# Fitting a nanobody to a FaeA-like protein

The surface this nanobody covers on a FaeA-like family protein from Salmonella enterica is mostly loops: a nonpolar stretch of proline and valines beside a more polar loop, with charged residues at the edges.

Target sequence: MTSEQADIRRPEAGNIVAFMRTRVAAEGPVVFRSREIADATGLTIYQVHFWLMSLRTAGVVEKVNAGRGRPGVWVLK

Starting nanobody: EVQLLESGGGEVQPGGSLRLSCAASGSSAGVILMSWYRQAPGKQREWVSTIFSSGRILYAESVKGRFTISRDNAKNTLYLQMSSLRAEDTAVYYCARTIFPDPNSDDVRRYWGQGTLVTVKP

All structures and binding effects here are computed, not measured in a laboratory. Numbering is sequential along each chain, and residues belong to the nanobody unless marked as the target's. Each candidate is compared with the template, the best design so far, and its substitutions carry forward only where stated.

## CDR3 beside the target's arginines

Problem: In what direction, if any, would D to M at position 107 move binding?

Solution: Predicted binding stays put. Both side chains only graze target R33, suggesting that the negative charge here contributes little.

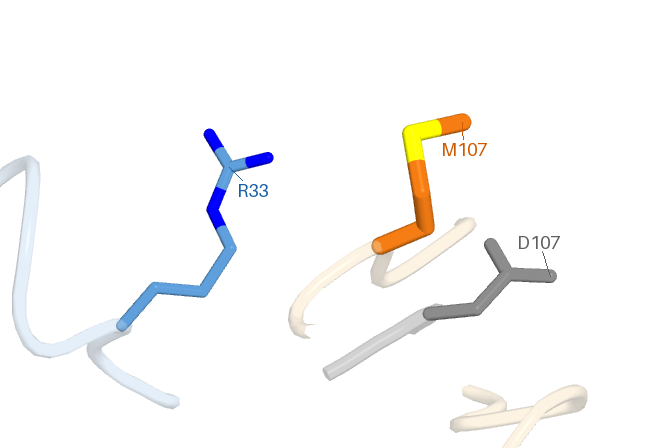
D to M at position 107 near target R33, with the old side chain gray, the new one orange and target residues blue. These views use one predicted model apiece and draw its polar contacts as dashes; the text counts only contacts that most of the models share.

Problem: Comment on whether N to S at position 104, with S to N at 105, favors or disfavors binding.

Solution: The pair is predicted to do neither. Position 104 keeps its backbone hydrogen bond to target R70. Position 105 loses its bond to target N65, apparently at little cost.

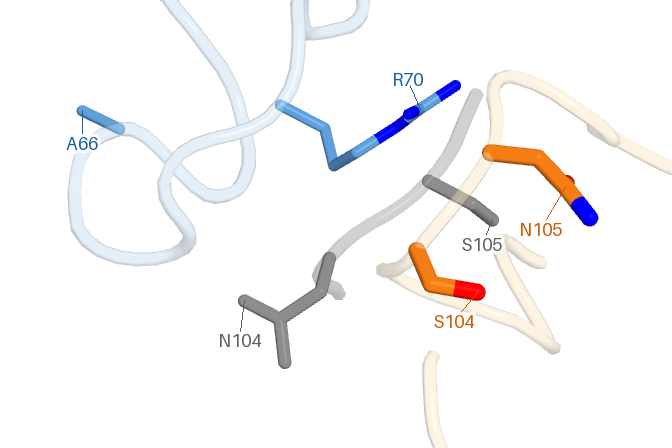
N to S at position 104 and S to N at 105, with target A66 and R70.

## CDR2 over the target's proline

Problem: How is binding affected by T to F at position 50?

Solution: Very negatively, in the prediction. T50 rests on target P29, and the candidate has no reliable bound arrangement. The ring probably needs more room than this spot offers.

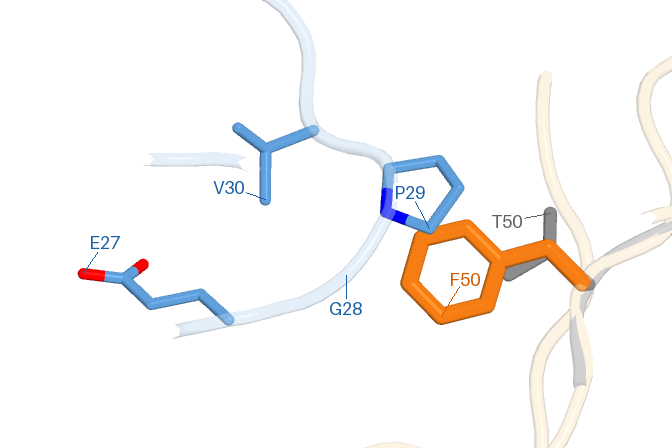
T to F at position 50, overlaid on the template's pose beside target E27 to V30.

Problem: Briefly, what is the expected effect of T to W at position 50 plus R to W at 56?

Solution: They are expected to diminish binding greatly. The original residues meet target P29 and K77 respectively, whereas the candidate cannot be placed with confidence. Crowding at 50 is again plausible, though either tryptophan could contribute.

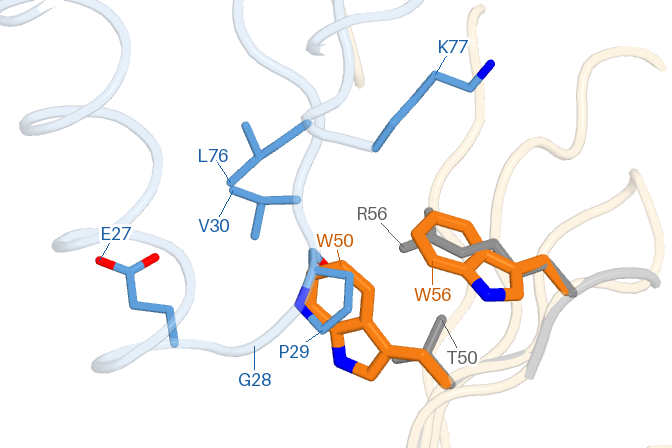
T to W at position 50 and R to W at 56, overlaid on the template's pose near target P29 and K77.

## CDR3 across the target's loops

Problem: Consider N to S at position 104 alone. Does it raise, lower or preserve binding?

Solution: It preserves predicted binding. Serine lies against target R70 and keeps the backbone hydrogen bond, which needs no particular side chain.

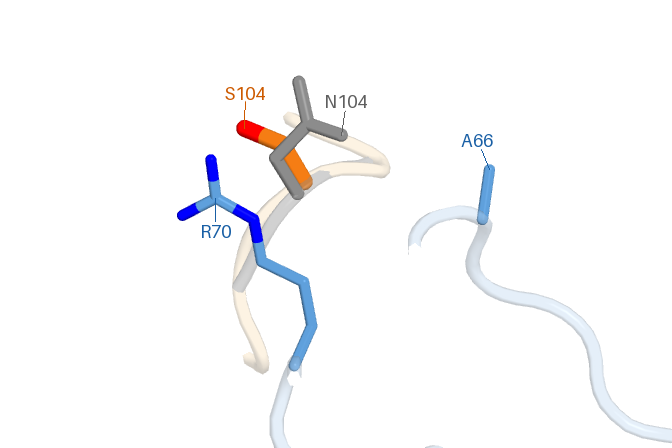
N to S at position 104, with target A66 and R70.

Problem: Which way, if any, would T to F at position 98 move binding?

Solution: Upward, by prediction, and this candidate becomes the template. Threonine contacts target V31, while phenylalanine reaches target V30 too. N104 also gains a hydrogen bond to target R70. Either change may help in this template.

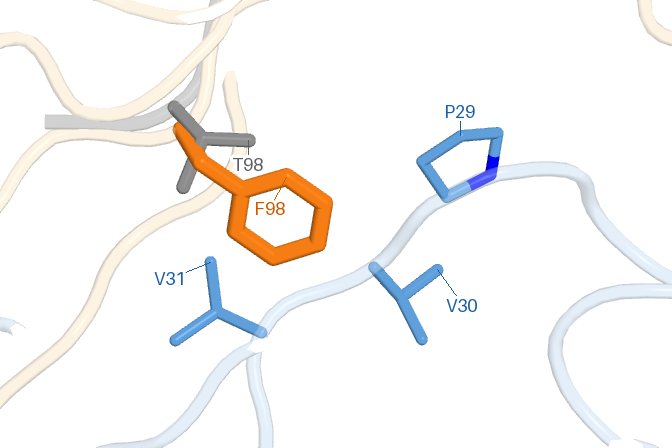
T to F at position 98, with target P29, V30 and V31.

Problem: Does P to L at position 101 favor or disfavor binding?

Solution: It favors modelled binding, and L101 joins the template. Neither residue holds a steady target contact, and N104 stops resting against target R70, so the contacts do not explain the gain. Removing proline might let CDR3 settle differently.

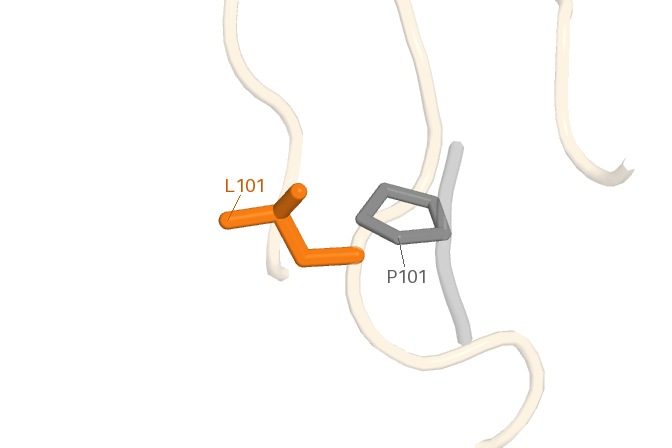
P to L at position 101, with no target residue close enough to draw.

Problem: How is binding affected by L to R at position 58, in CDR2, together with F to L at 100?

Solution: Positively, in the prediction, and both enter the template. Position 58 gives up a faint contact with target P29. L100 keeps phenylalanine's contacts with target V64 and N65 but not V73. W47 replaces Y37 in packing against target E27, and V108 now leans on target R33. Neither substitution can be credited alone.

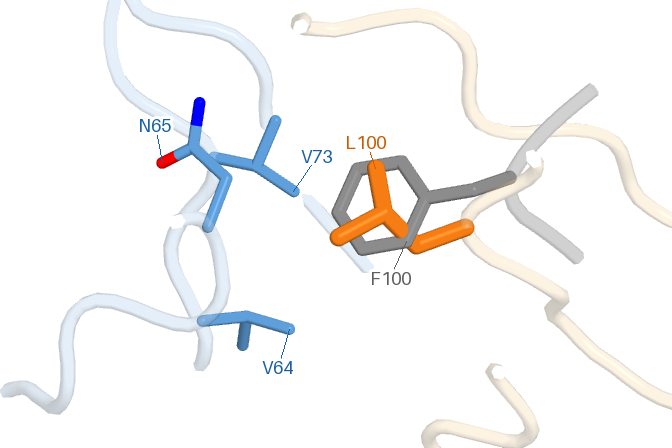
F to L at position 100, with target V64, N65 and V73.

Problem: In short, what should F to S at position 98 do to binding?

Solution: It is expected to have little effect. Serine only brushes target V31, where the ring covers both valines. L33 gains contact with target V30 and F52 with target V75, which may compensate. The ring appears dispensable in this template.

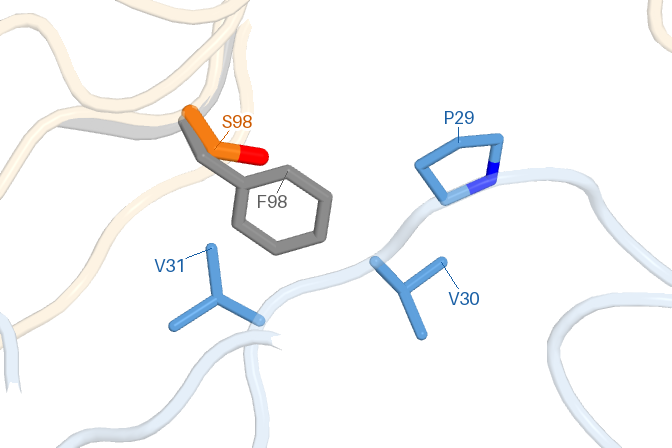
F to S at position 98, with target P29, V30 and V31.

Problem: Consider L to Q at position 100 with D to L at 106. Do they raise, lower or preserve binding?

Solution: They lower predicted binding sharply. Q100 leaves target V64 and only skims target N65 and A66, while P103 loses its backbone bond to the latter. L106 exchanges packing against target R33 for a backbone hydrogen bond and lies along target P71 to V73. Losing nonpolar contact at 100 or negative charge beside the arginine could each hurt.

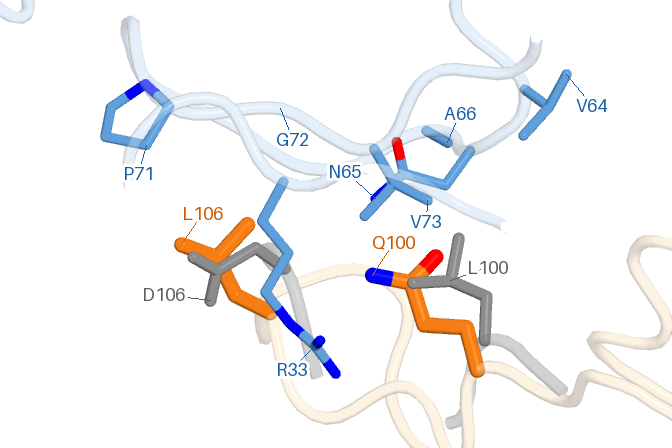
L to Q at position 100 and D to L at 106, with target R33, V64, N65 and P71.

Problem: In what direction, if any, would L to G at position 100 move binding?

Solution: Downward, in the model. Glycine has no side chain to lay against target V64 and N65, and those contacts vanish. This single substitution suggests that leucine's packing matters.

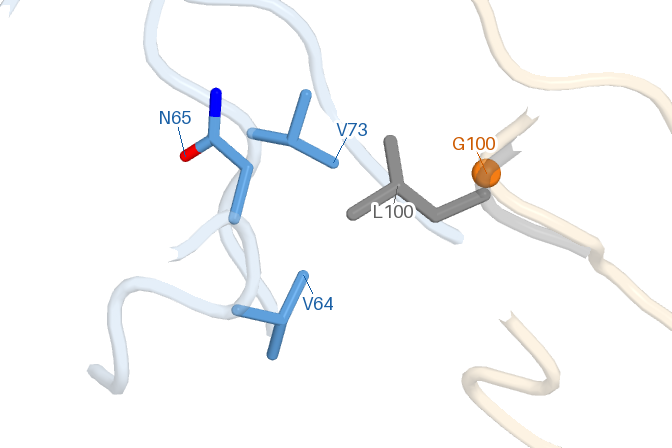
L to G at position 100, with target V64, N65 and V73.

Problem: Comment on whether F to Y at position 98 favors or disfavors binding.

Solution: It is predicted to do neither. Both rings cover target V30 and V31, and the added hydroxyl seems to offer no advantage.

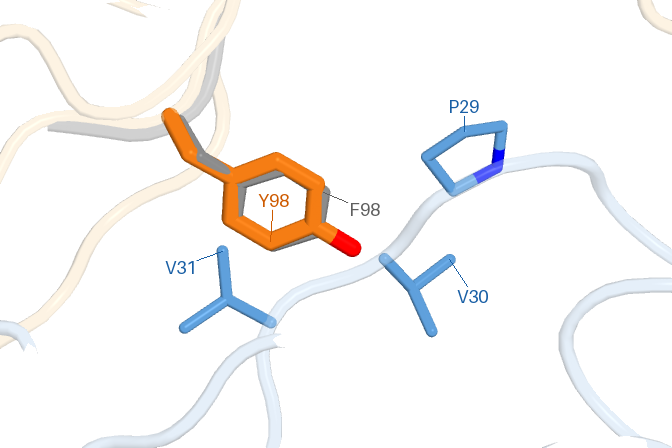
F to Y at position 98, with target P29, V30 and V31.

## Around the three CDRs

Problem: How is binding affected by S to K at position 35, in CDR1, plus D to L at 106?

Solution: Very negatively, by computation. In the template, S35 grazes target P29 and D106 sits against target R33, but the candidate finds no dependable placement. A long, charged lysine may crowd the proline, and leucine cannot complement the arginine's charge. Their effects are not separated.

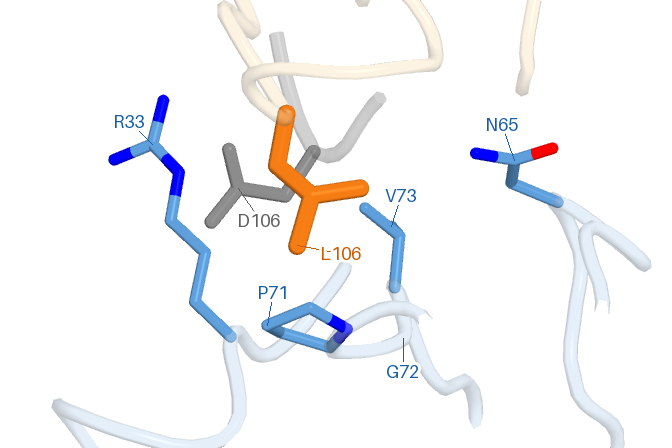
D to L at position 106, with target R33, N65 and P71 to V73.

Problem: What is the expected effect of P to S at position 103 with S to T at 105?

Solution: Essentially none is expected. The hydrogen bonds to target A66 and N65 both survive, probably because they use the nanobody's backbone.

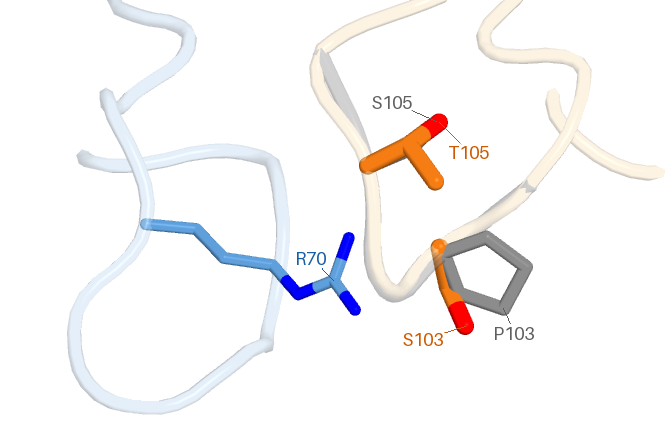
P to S at position 103 and S to T at 105, with target R70.

Problem: Consider S to D at position 54, in CDR2. Does it raise, lower or preserve binding?

Solution: It preserves computed binding. Serine makes no lasting contact, while aspartate brings a like charge near target E62. R56 gains a salt bridge to that glutamate and F52 meets target V75, perhaps offsetting the repulsion.

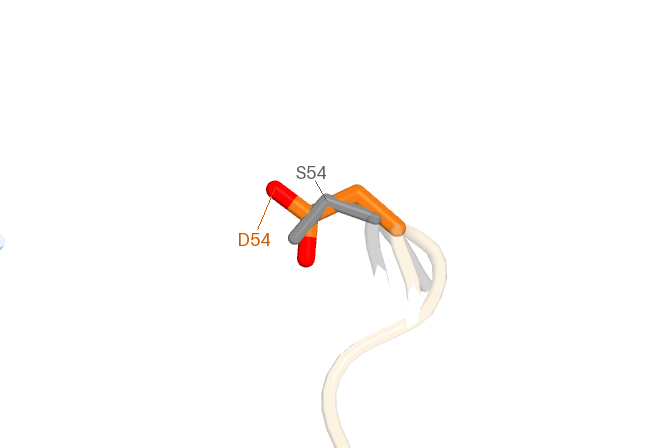
S to D at position 54, with no target residue close enough to draw.

Problem: Which way, if any, would V to E at position 108 and R to D at 110, both in CDR3, move binding?

Solution: Steeply downward, in the prediction, with no convincing bound structure. V108 nestles against target V31, R33 and V73, while R110 lightly touches target E27 and V30. Burying a charge among valines and placing an acid near glutamate are both plausible penalties.

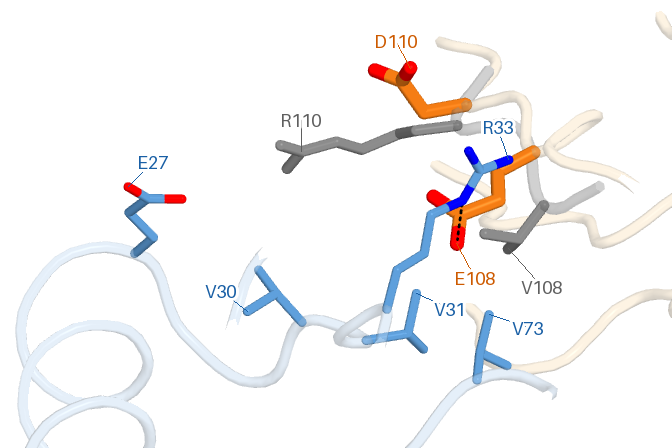
V to E at position 108 and R to D at 110, with target E27, V31, R33 and V73.

Problem: Does T to A at position 50, with D to Y at 106, favor or disfavor binding?

Solution: The pair strongly disfavors predicted binding. Alanine still meets target P29. Y106 shifts its packing from target R33 to P71, though its backbone bonds to the arginine, and L100 loses contact with target V64. Removing aspartate is a suspect, but alanine may share the blame.

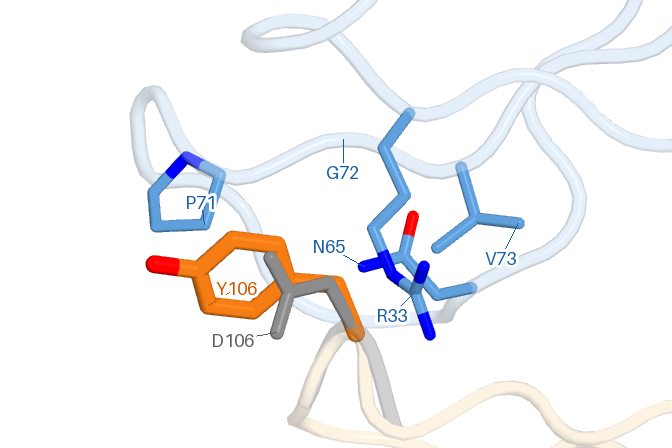
D to Y at position 106, with target R33, N65 and P71 to V73.

## The whole interface

The best design combines L to R at position 58, T to F at 98, F to L at 100 and P to L at 101. It is predicted to bind far better than the start, with a confidently modelled interface.

Final sequence: EVQLLESGGGEVQPGGSLRLSCAASGSSAGVILMSWYRQAPGKQREWVSTIFSSGRIRYAESVKGRFTISRDNAKNTLYLQMSSLRAEDTAVYYCARFILLDPNSDDVRRYWGQGTLVTVKP

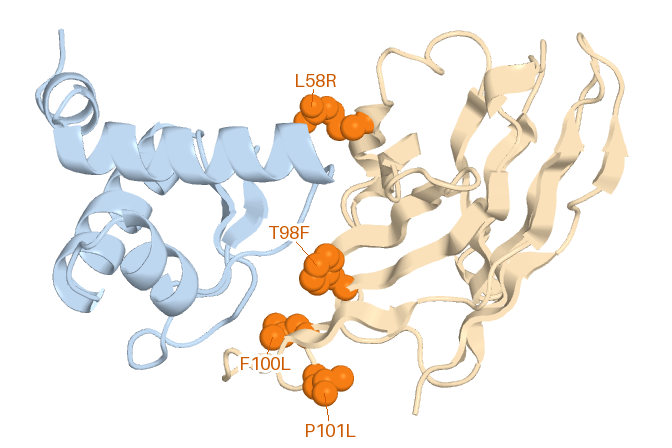
The final complex, with the target pale blue, the nanobody pale orange and side chains that differ from the start as orange spheres.

The predictions favor mostly nonpolar cover for target P29 to V31, supplied by I32, L33, W47, T50, F52, F98 and V108. Position 50 suits a compact side chain, while 98 accepts phenylalanine, tyrosine or serine in the final setting. They also favor a hydrophobic residue at 100 against target V64, and leucine over proline at 101. Positions 103 to 105 bond through their backbone and tolerate the small polar replacements tried.

Aspartate at 106, beside target R33, and valine at 108 look worth keeping, although each is changed only alongside another substitution. The predictions argue against large rings at 50, a missing side chain at 100 and a pair of acids at 108 and 110.